# Side-chain substitutions in a minibinder designed against human Hikeshi

Target, human protein Hikeshi (HIKESHI): MFGCLVAGRLVQTAAQQVAEDKFVFDLPDYESINHVVVFMLGTIPFPEGMGGSVYFSYPDSNGMPVWQLLGFVTNGKPSAIFKISGLKSGEGSQHPFGAMNIVRTPSVAQIGISVELLDSMAQQTPVGNAAVSSVDSFTQFTQKMLDNFYNFASSFAVSQAQMTPSPSEMFIPANVVLKWYENFQRRLAQNPLFW

Starting minibinder, 119 residues: TPYAKAMLLRWRAILYRQRGDLEKAIEKLEEALRLNPKDPYAYLTLGKIYKRKGELEKAKEAFERAIEINPDSPLAWYRLARLYEEEGDTEEALKELEEAYELAPENEEIKKELERLEK

Here is the predicted structure of the unmutated complex.
């Protein structure tokens, strides 16, 4: 039905269903999260004329939930990347998750998905520019990955004067690619933000 | 799969209910329940439809069936409590509200209704 992905964490595919038309994912340690991906698993499409409104909820200074509309997923746009890092002082949105069966822990945020009419969704305005294009985010991630690789590999380069009479050529030890890969994986797992 | 088809029928029933076509909504829910007899959300939807039609005994039966399938849902207990309250059975309404409160103690609406009825 739905999935929720945070960089450096296991993908969640078992949303808690809290009403006939509402689903929730828990996000522990939410202050370390900058982006979340919400997507449809592709096995159960929305009925024609319906889609999903995606909300983010976090506890305010009094421990009360603040709900914010992030954006939408539809059969035509079945996945979206949302930026949540700037929402700590955000405005609350009107939301349908009032008296629903939502388990709350003070340090845990939630992603809520409400199945709604597309016409009703068209009347809603997401907070800020929370939506991030998956193409743009992938391109930005790829660019940062390439920059990181180049800078790491360059730090092990030796001059041609040390290796050959042609000093305009640079050489990289064969194991640098493996070292880079291991370091990149470790940094991504520790801090999804370094990209 | 039959469970996926049952879920789509339940979504169609919700759409019919929102449009006010309660008879088509019931038809789709009954079809969904033939495919998945243990769908608590189909029974919750049925209960809401029967309440809207004024068929309160059928509404209670549907909410009770939802509770039998998933007793950990505070929503089903809360809705059943509201039906007992509307019938003037405050004692039974309190019993059902206490179950809902035990399942969702941070829910302010349930707390407020408990406090109101205990007076």
């Amino acid at each position: 039905m739905f999935g929720c992905l945070v960089a450096g964490r296991l993908v969640q595919t078992a949303a808690q269903q809290v009403a006939e038309d509402k689903f929730v994912f828990d996000l522990p340690d939410y202050e370390s999260i900058n982006h979340v991906v919400v997507f449809m698993l592709g096995t159960i499409p929305f009925p024609e004329g319906m889609g999903g409104s995606v909300y983010f909820s976090y506890p305010d200074s009094n421990g009360m939930p603040v709900w914010q509309l992030l954006g939408f997923v539809t059969n035509g746009k079945p996945s979206a990347i949302f930026k949540i890092s700037g929402l700590k002082s955000g405005e609350g949105s009107q939301h349908p998750f009032g008296a629903m069966n939502i388990v709350r822990t003070p340090s845990v945020a939630q992603i809520g998905i409400s199945v709604e009419l597309l016409d009703s969704m068209a009347q809603q305005t997401p907070v800020g520019n929370a939506a991030v294009s998956s193409v743009d985010s992938f391109t930005q991630f790829t660019q940062k990955m390439l920059d990181n690789f180049y800078n790491f590999a360059s730090s092990f380069a030796v001059s041609q004067a040390q290796m050959t009479p042609s000093p305009s050529e640079m050489f990289i030890p064969a194991n640098v690619v493996l070292k880079w890969y291991e370091n990149f994986q470790r940094r991504l797992a520790q801090n999804p933000l370094f990209w | 799969t039959p469970y996926a088809k049952a879920m789509l029928l339940r979504w169609r029933a919700i759409l019919y209910r929102q449009r006010g076509d309660l008879e088509k909504a019931i038809e789709k829910l009954e079809e969904a329940l033939r495919l998945n007899p243990k769908d608590p959300y189909a029974y919750l939807t049925l209960g809401k439809i029967y309440k809207r039609k004024g068929e309160l005994e059928k509404a209670k039966e549907a909410f009770e069936r939802a509770i039998e399938i998933n007793p950990d849902s505070p929503l089903a207990w809360y809705r059943l409590a509201r039906l007992y309250e509307e019938e003037g059975d405050t004692e039974e309404a309190l019993k059902e509200l206490e179950e809902a409160y035990e399942l969702a103690p941070e829910n302010e609406e349930i707390k407020k209704e408990l406090e109101r009825l205990e007076k």

The site on Hikeshi combined strands and loops. Target residues M1, F2, F23, I44, F46, P47, M50, V115 and L117 offered nonpolar surface, and the strand bearing Q17, V18 and A19 led into the acidic pair E20 and D21. The site also included target M64, E116 and a loop spanning G98 to R104.

All complexes were modeled, and every binding outcome was predicted from those models rather than measured. Each round altered the best design so far, called the template. The first template was the starting minibinder, which could not be placed on the target with confidence.

## Helices 1, 3 and 5 and the binder loops

Round 1 introduced Q18K, T45N and E86R, and the prediction remained as poor as before. The substitutions made helices 1 and 5 more positive and exchanged one polar side chain for another in helix 3. No reliable binding mode emerged, and they were dropped.

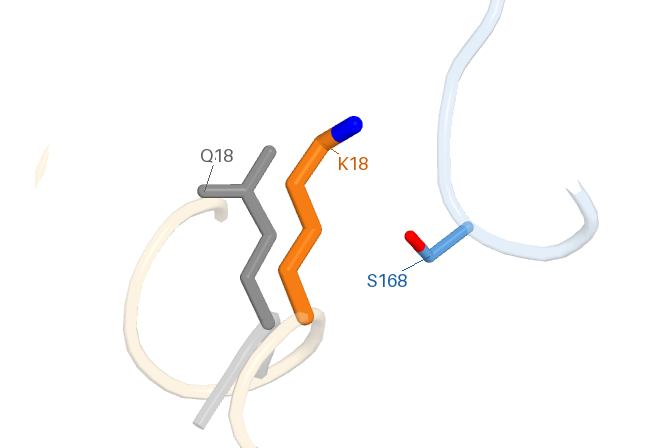
Binder Q18K near target S168, with the old binder laid onto the new pose, the old side chain gray, the new one orange and the target residue blue. Throughout, dashed lines are the polar contacts of just the one model drawn; the description keeps to bonds found in a majority of the models.

In round 2, W11D, S73Q and P74L were neither favored nor disfavored by the calculation. Helix 1 traded a large aromatic ring for a carboxylate, a loop serine became glutamine, and helix 5 lost a proline. Placement stayed uncertain, and the template was kept.

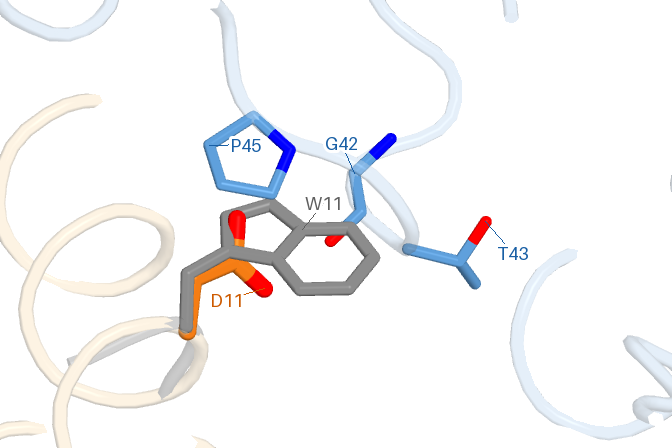
Binder W11D with target G42, T43 and P45, the old binder superimposed on the new pose.

Round 3 combined Y41L, L75V and N107I, with no predicted benefit. Smaller aliphatic side chains in helices 3 and 5 and a nonpolar loop residue yielded no trustworthy interface, and none was retained.

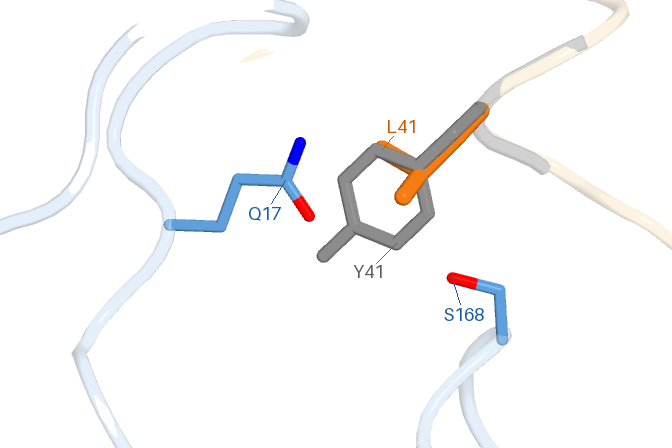
Binder Y41L with target Q17 and S168, the old binder superimposed on the new pose.

Round 4 tested Q18K, T45S, L75M and Y78W; the prediction was equally poor, although this variant became the template. It carried a positive charge in helix 1, a smaller hydroxyl side chain in helix 3, and a flexible methionine and larger ring in helix 5. Without a reliable pose, its adoption was no evidence of better contacts.

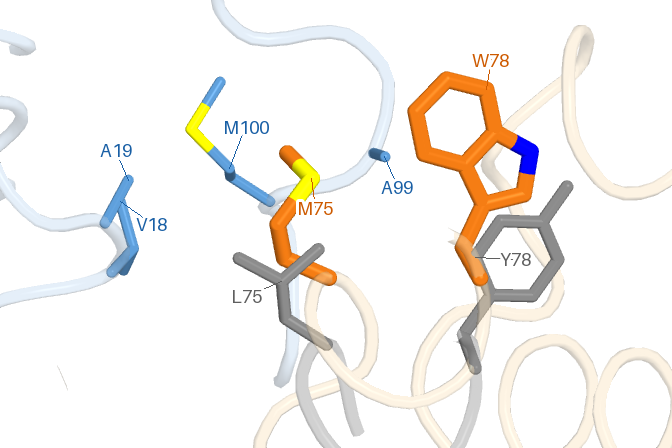
Binder L75M and Y78W with target V18, A19, A99 and M100.

In round 5, A4V and W78Y left the poor prediction unchanged. Adding bulk early in helix 1 while restoring the helix 5 tyrosine did not settle the binder on the target, and the pair was set aside.

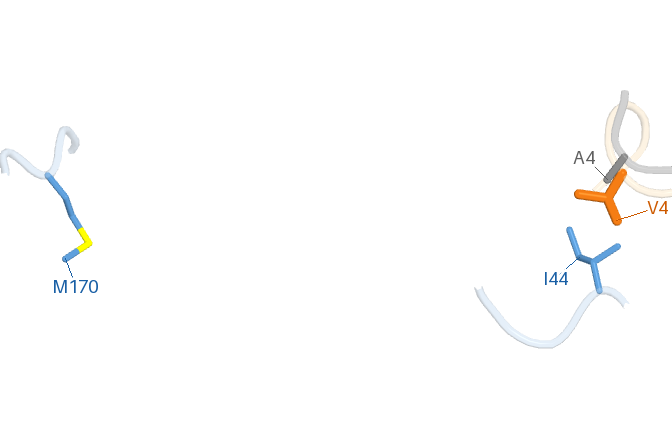
Binder A4V with target I44 and M170.

A104D, tested alone in round 6, made no predicted difference. It placed a negative charge in a binder loop, but the complex was too uncertain to assign it a partner. Alanine was kept.

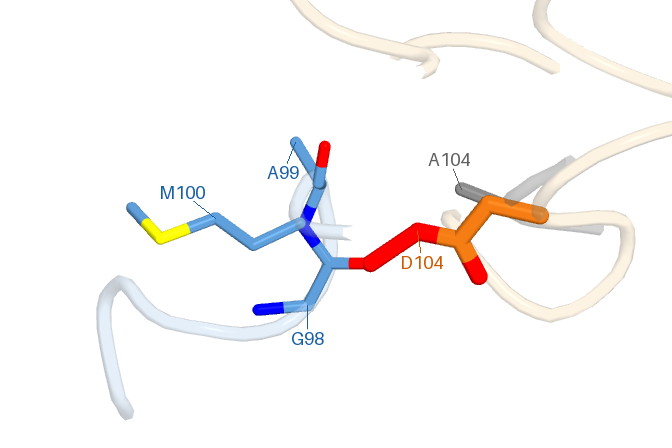
Binder A104D with target G98, A99 and M100, the old binder superimposed on the new pose.

Round 7 introduced S45Y, which the calculation rated as poorly as the template. A much larger, aromatic side chain in helix 3 produced no dependable binding mode, and serine remained.

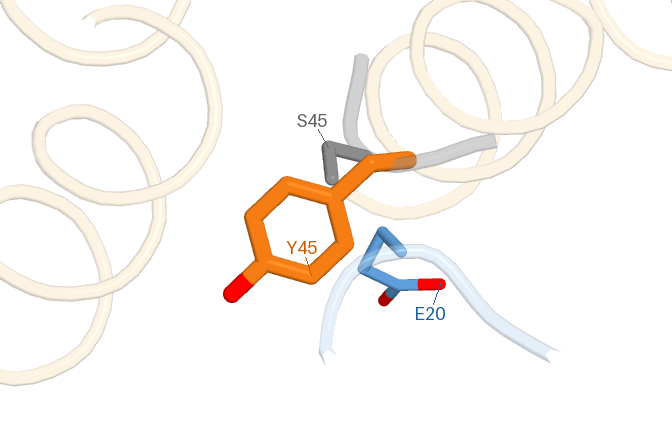
Binder S45Y with target E20.

In round 8, L8M, M75L and W78Y were made together, and predicted affinity increased greatly. The binder now adopted a defined pose. In helix 5, L75 rested against target A19 and Y78 against target M100, pairings suited to burying nonpolar surface, while M8 in helix 1 only grazed target I44.

No single substitution could be credited. Binder L75 and Y78 had both been present in the starting design, and restoring Y78 had not sufficed in round 5, so the gain probably depended on the combination. The variant became the template, differing from the start by L8M, Q18K and T45S.

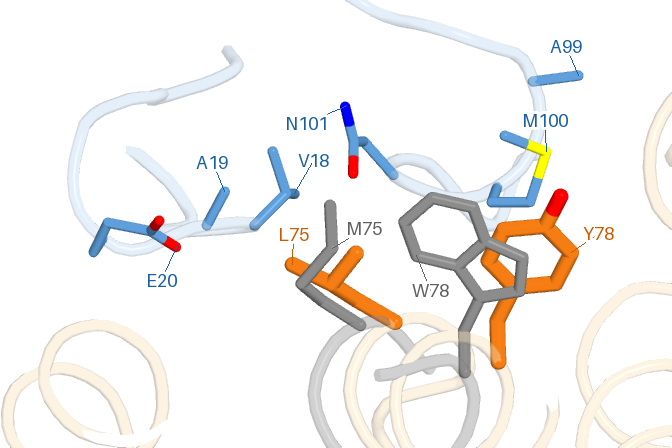
Binder M75L and W78Y with target V18, A19, E20, A99, M100 and N101.

## Helix 1 at the nonpolar patch, and the periphery

Round 9 placed A4V, K5R, M8F and L15M in helix 1, and the set was favored by the calculation. Binder V4 packed against target I44, which alanine had scarcely reached. Binder M15 kept the leucine's contact with target M50 and extended to P47. Position 8 still only brushed target I44, and position 5 had no persistent partner before or after.

Elsewhere, binder D72 gained a backbone hydrogen bond to target N101, and binder P74 packed against the same residue. Binder Y78 shifted from target M100 to A99, while binder I14 and N107 lost contact with target M50 and M100, respectively. Fuller nonpolar coverage by V4 and M15 was a plausible explanation, though neither was isolated. All four substitutions entered the template.

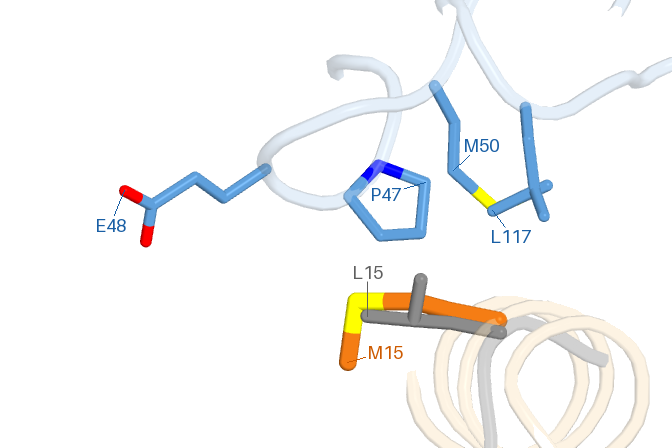
Binder L15M with target P47, E48, M50 and L117.

In round 10, Y3R and E108W left predicted affinity about the same. Binder position 3 engaged the target in neither form. In helix 7, W108 reached target P65 as well as M64, which the glutamate already touched. Packing was gained elsewhere, including binder F8 against target P47, but binder M15 lost that same partner, and the salt bridge from binder R17 to target E20 disappeared. Gains and losses may have canceled, and the template was unchanged.

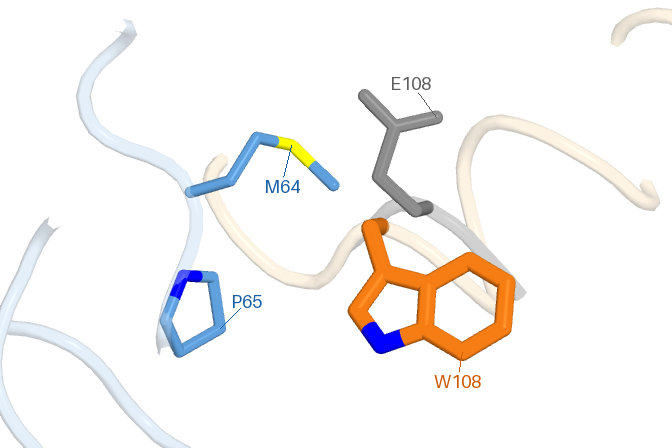
Binder E108W with target M64 and P65.

The charge reversals E31K and K95E, in round 11, were predicted to be harmless but brought no benefit. These positions, in helices 2 and 6, made no lasting target contact with either charge, which probably explained the indifference. Some contacts rearranged, chiefly along target A99 to N101, and neither substitution was carried forward.

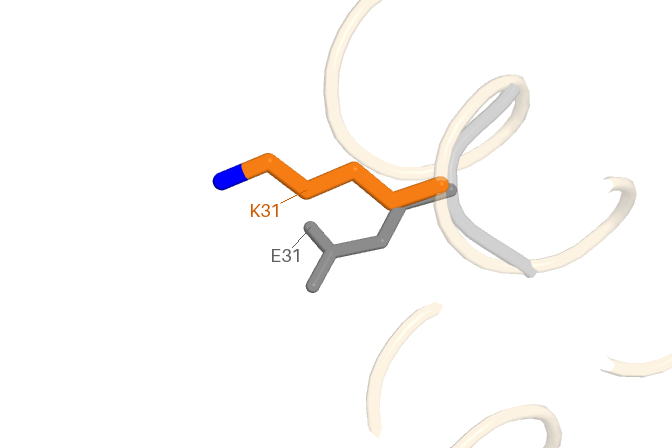
Binder E31K, with no target residue near enough to be drawn.

## Helices 3 and 1, opposite target Q17 to D21 and I44

Round 12 tested Y41S alone, and predicted affinity decreased sharply. In the template, this helix 3 tyrosine hydrogen-bonded to the backbone of target Q17 and lay against target Q17, A19 and E20. With serine, the binder could no longer be placed reliably. Serine has a hydroxyl but lacks the ring and its reach, suggesting that Y41 anchored the pose by covering the strand while delivering a polar group to its backbone. Tyrosine was retained.

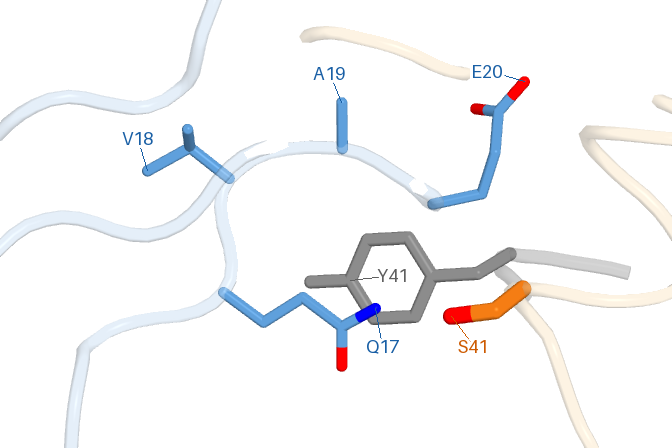
Binder Y41S with target Q17, V18, A19 and E20.

Round 13 combined F8M, S45N and E55K, with little change in predicted affinity. Binder position 8 remained at the fringe of target I44, N45 gave up the serine's marginal contact with target E20, and loop position 55 had no regular partner in either form. Salt bridges from binder R17 to target D21 and from binder R79 to target E20 were lost. A new one between binder E106 and target R104, together with added contacts at target M100, may have compensated. The set was not adopted.

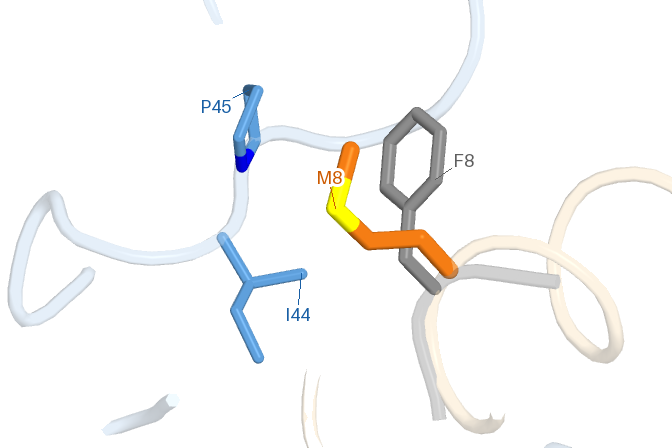
Binder F8M with target I44 and P45.

In round 14, Y3R and F8M were predicted to be slightly helpful. Binder R3, like the tyrosine, made no sustained target contact, and M8 skimmed target I44 as phenylalanine had. The contacts did not explain this small gain, and each substitution had already appeared in a neutral combination. Both passed into the template.

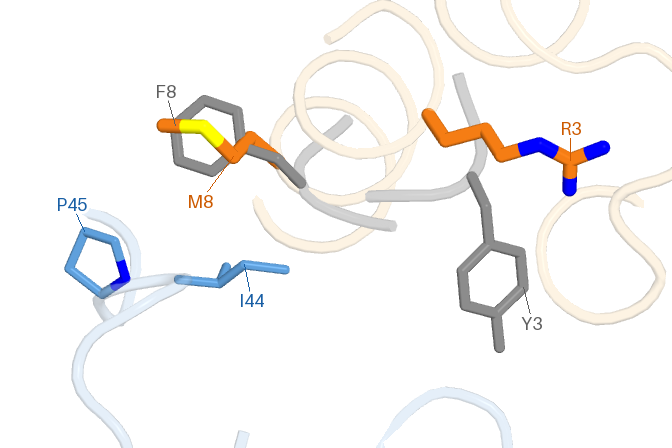
Binder F8M and Y3R with target I44 and P45.

## Target P47, M64 and the G98 to R104 loop

Round 15 introduced M15L, S45N and E108W, a set disfavored by the calculation. Binder L15 held target M50 but no longer reached P47. Binder N45 was as marginal at target E20 as serine, and W108 added target P65 to the M64 contact. Despite new contacts elsewhere, helix 1 lost further nonpolar packing: M7 left target M1, and W11 left target F2 and F46 while meeting the acidic D21. Poorer seating of this helix may have caused the decline, but no one substitution could be blamed. The template stood.

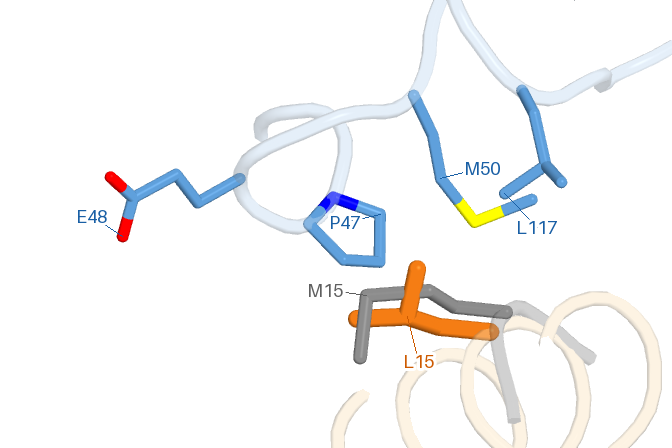
Binder M15L with target P47, E48, M50 and L117.

In round 16, M15L and E108W were combined with E55K, and predicted affinity was essentially unchanged. Binder L15 again lost target P47, and K55 found no steady partner. This time W108 lay against target M64, P65, G98 and A99 and hydrogen-bonded to the G98 backbone. Binder K18 gained a salt bridge to target E116, while binder W11 lost target V115 but kept F2 and F46.

Losing the contact between position 15 and target P47 was therefore tolerable in this context. The contrast with round 15 could reflect the better-seated tryptophans, but it did not establish S45N as harmful, since position 55 also differed and S45N had been tolerated in round 13. The substitutions were not kept.

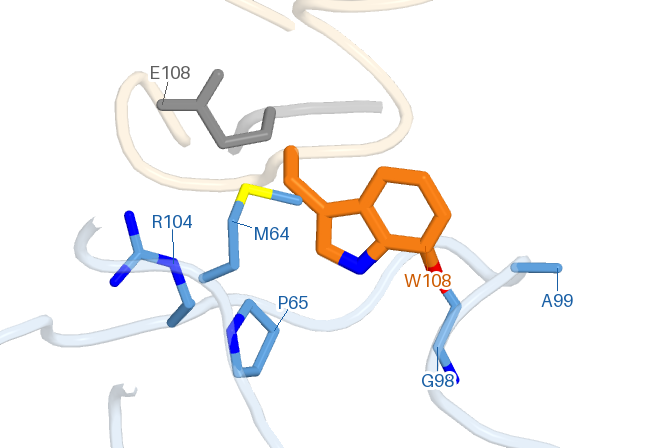
Binder E108W with target M64, P65, G98, A99 and R104.

Round 17 tested A104D on the current template, and the calculation showed no clear preference. The loop alanine had no stable target contact, whereas aspartate formed a salt bridge with target R104. An ion pair between loops may barely repay the cost of shedding water and ordering its side chains, which could account for the result. Alanine was retained.

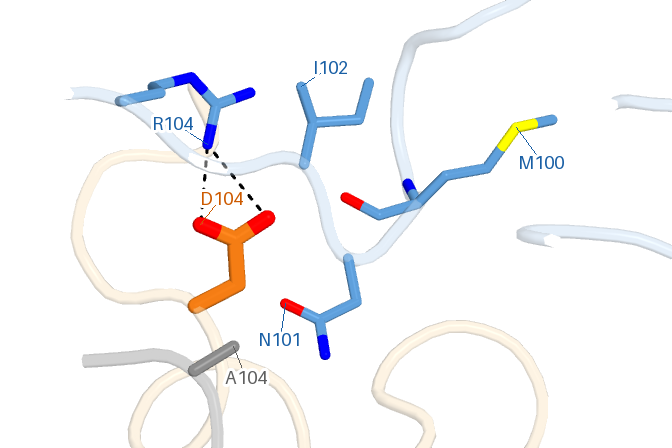
Binder A104D with target M100, N101, I102 and R104.

## The interface as a whole

The best design was the template from round 14, carrying Y3R, A4V, K5R, L8M, L15M, Q18K and T45S. The calculation strongly favored it over the start, and its interface was predicted with moderate confidence.

Its sequence was: TPRVRAMMLRWRAIMYRKRGDLEKAIEKLEEALRLNPKDPYAYLSLGKIYKRKGELEKAKEAFERAIEINPDSPLAWYRLARLYEEEGDTEEALKELEEAYELAPENEEIKKELERLEK

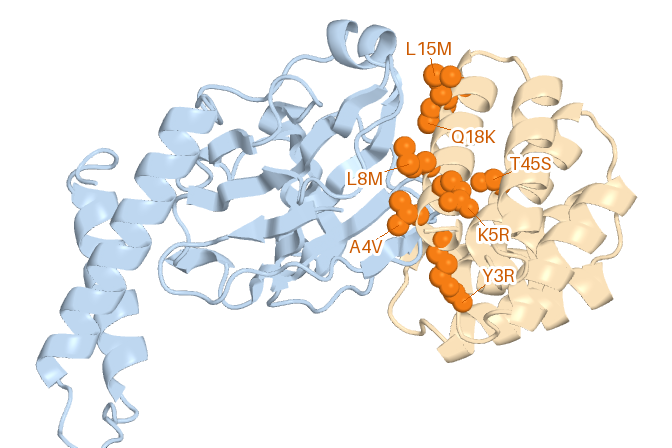
The whole final complex, with the target pale blue, the binder pale orange and side chains that differ from the start as orange spheres.

The predictions favored a binder whose helix 1 covered the target's nonpolar patch. The large ring of binder W11 contacted target M1, F2, F23, F46, P47 and V115. Aliphatic and methionine side chains flanked it, with binder V4 and M7 at target I44 and binder M15 at target P47 and M50. Long basic side chains complemented the acidic pair: binder R17, K48 and R79 formed salt bridges with target E20, and binder R17 and K18 with target D21. In helix 5, P74, L75 and Y78 supplied packing against target N101, A19 and A99, respectively. These roles rested on modeled contacts and grouped substitutions. The clearest individual preference was for tyrosine over serine at binder position 41, against the target strand at Q17.

The predictions argued against truncating that tyrosine and, less directly, against combinations that drew helix 1 off the nonpolar patch. They offered no clear reward for charge reversals away from the interface, for the tested combinations with tryptophan at binder position 108, or for an added salt bridge to target R104.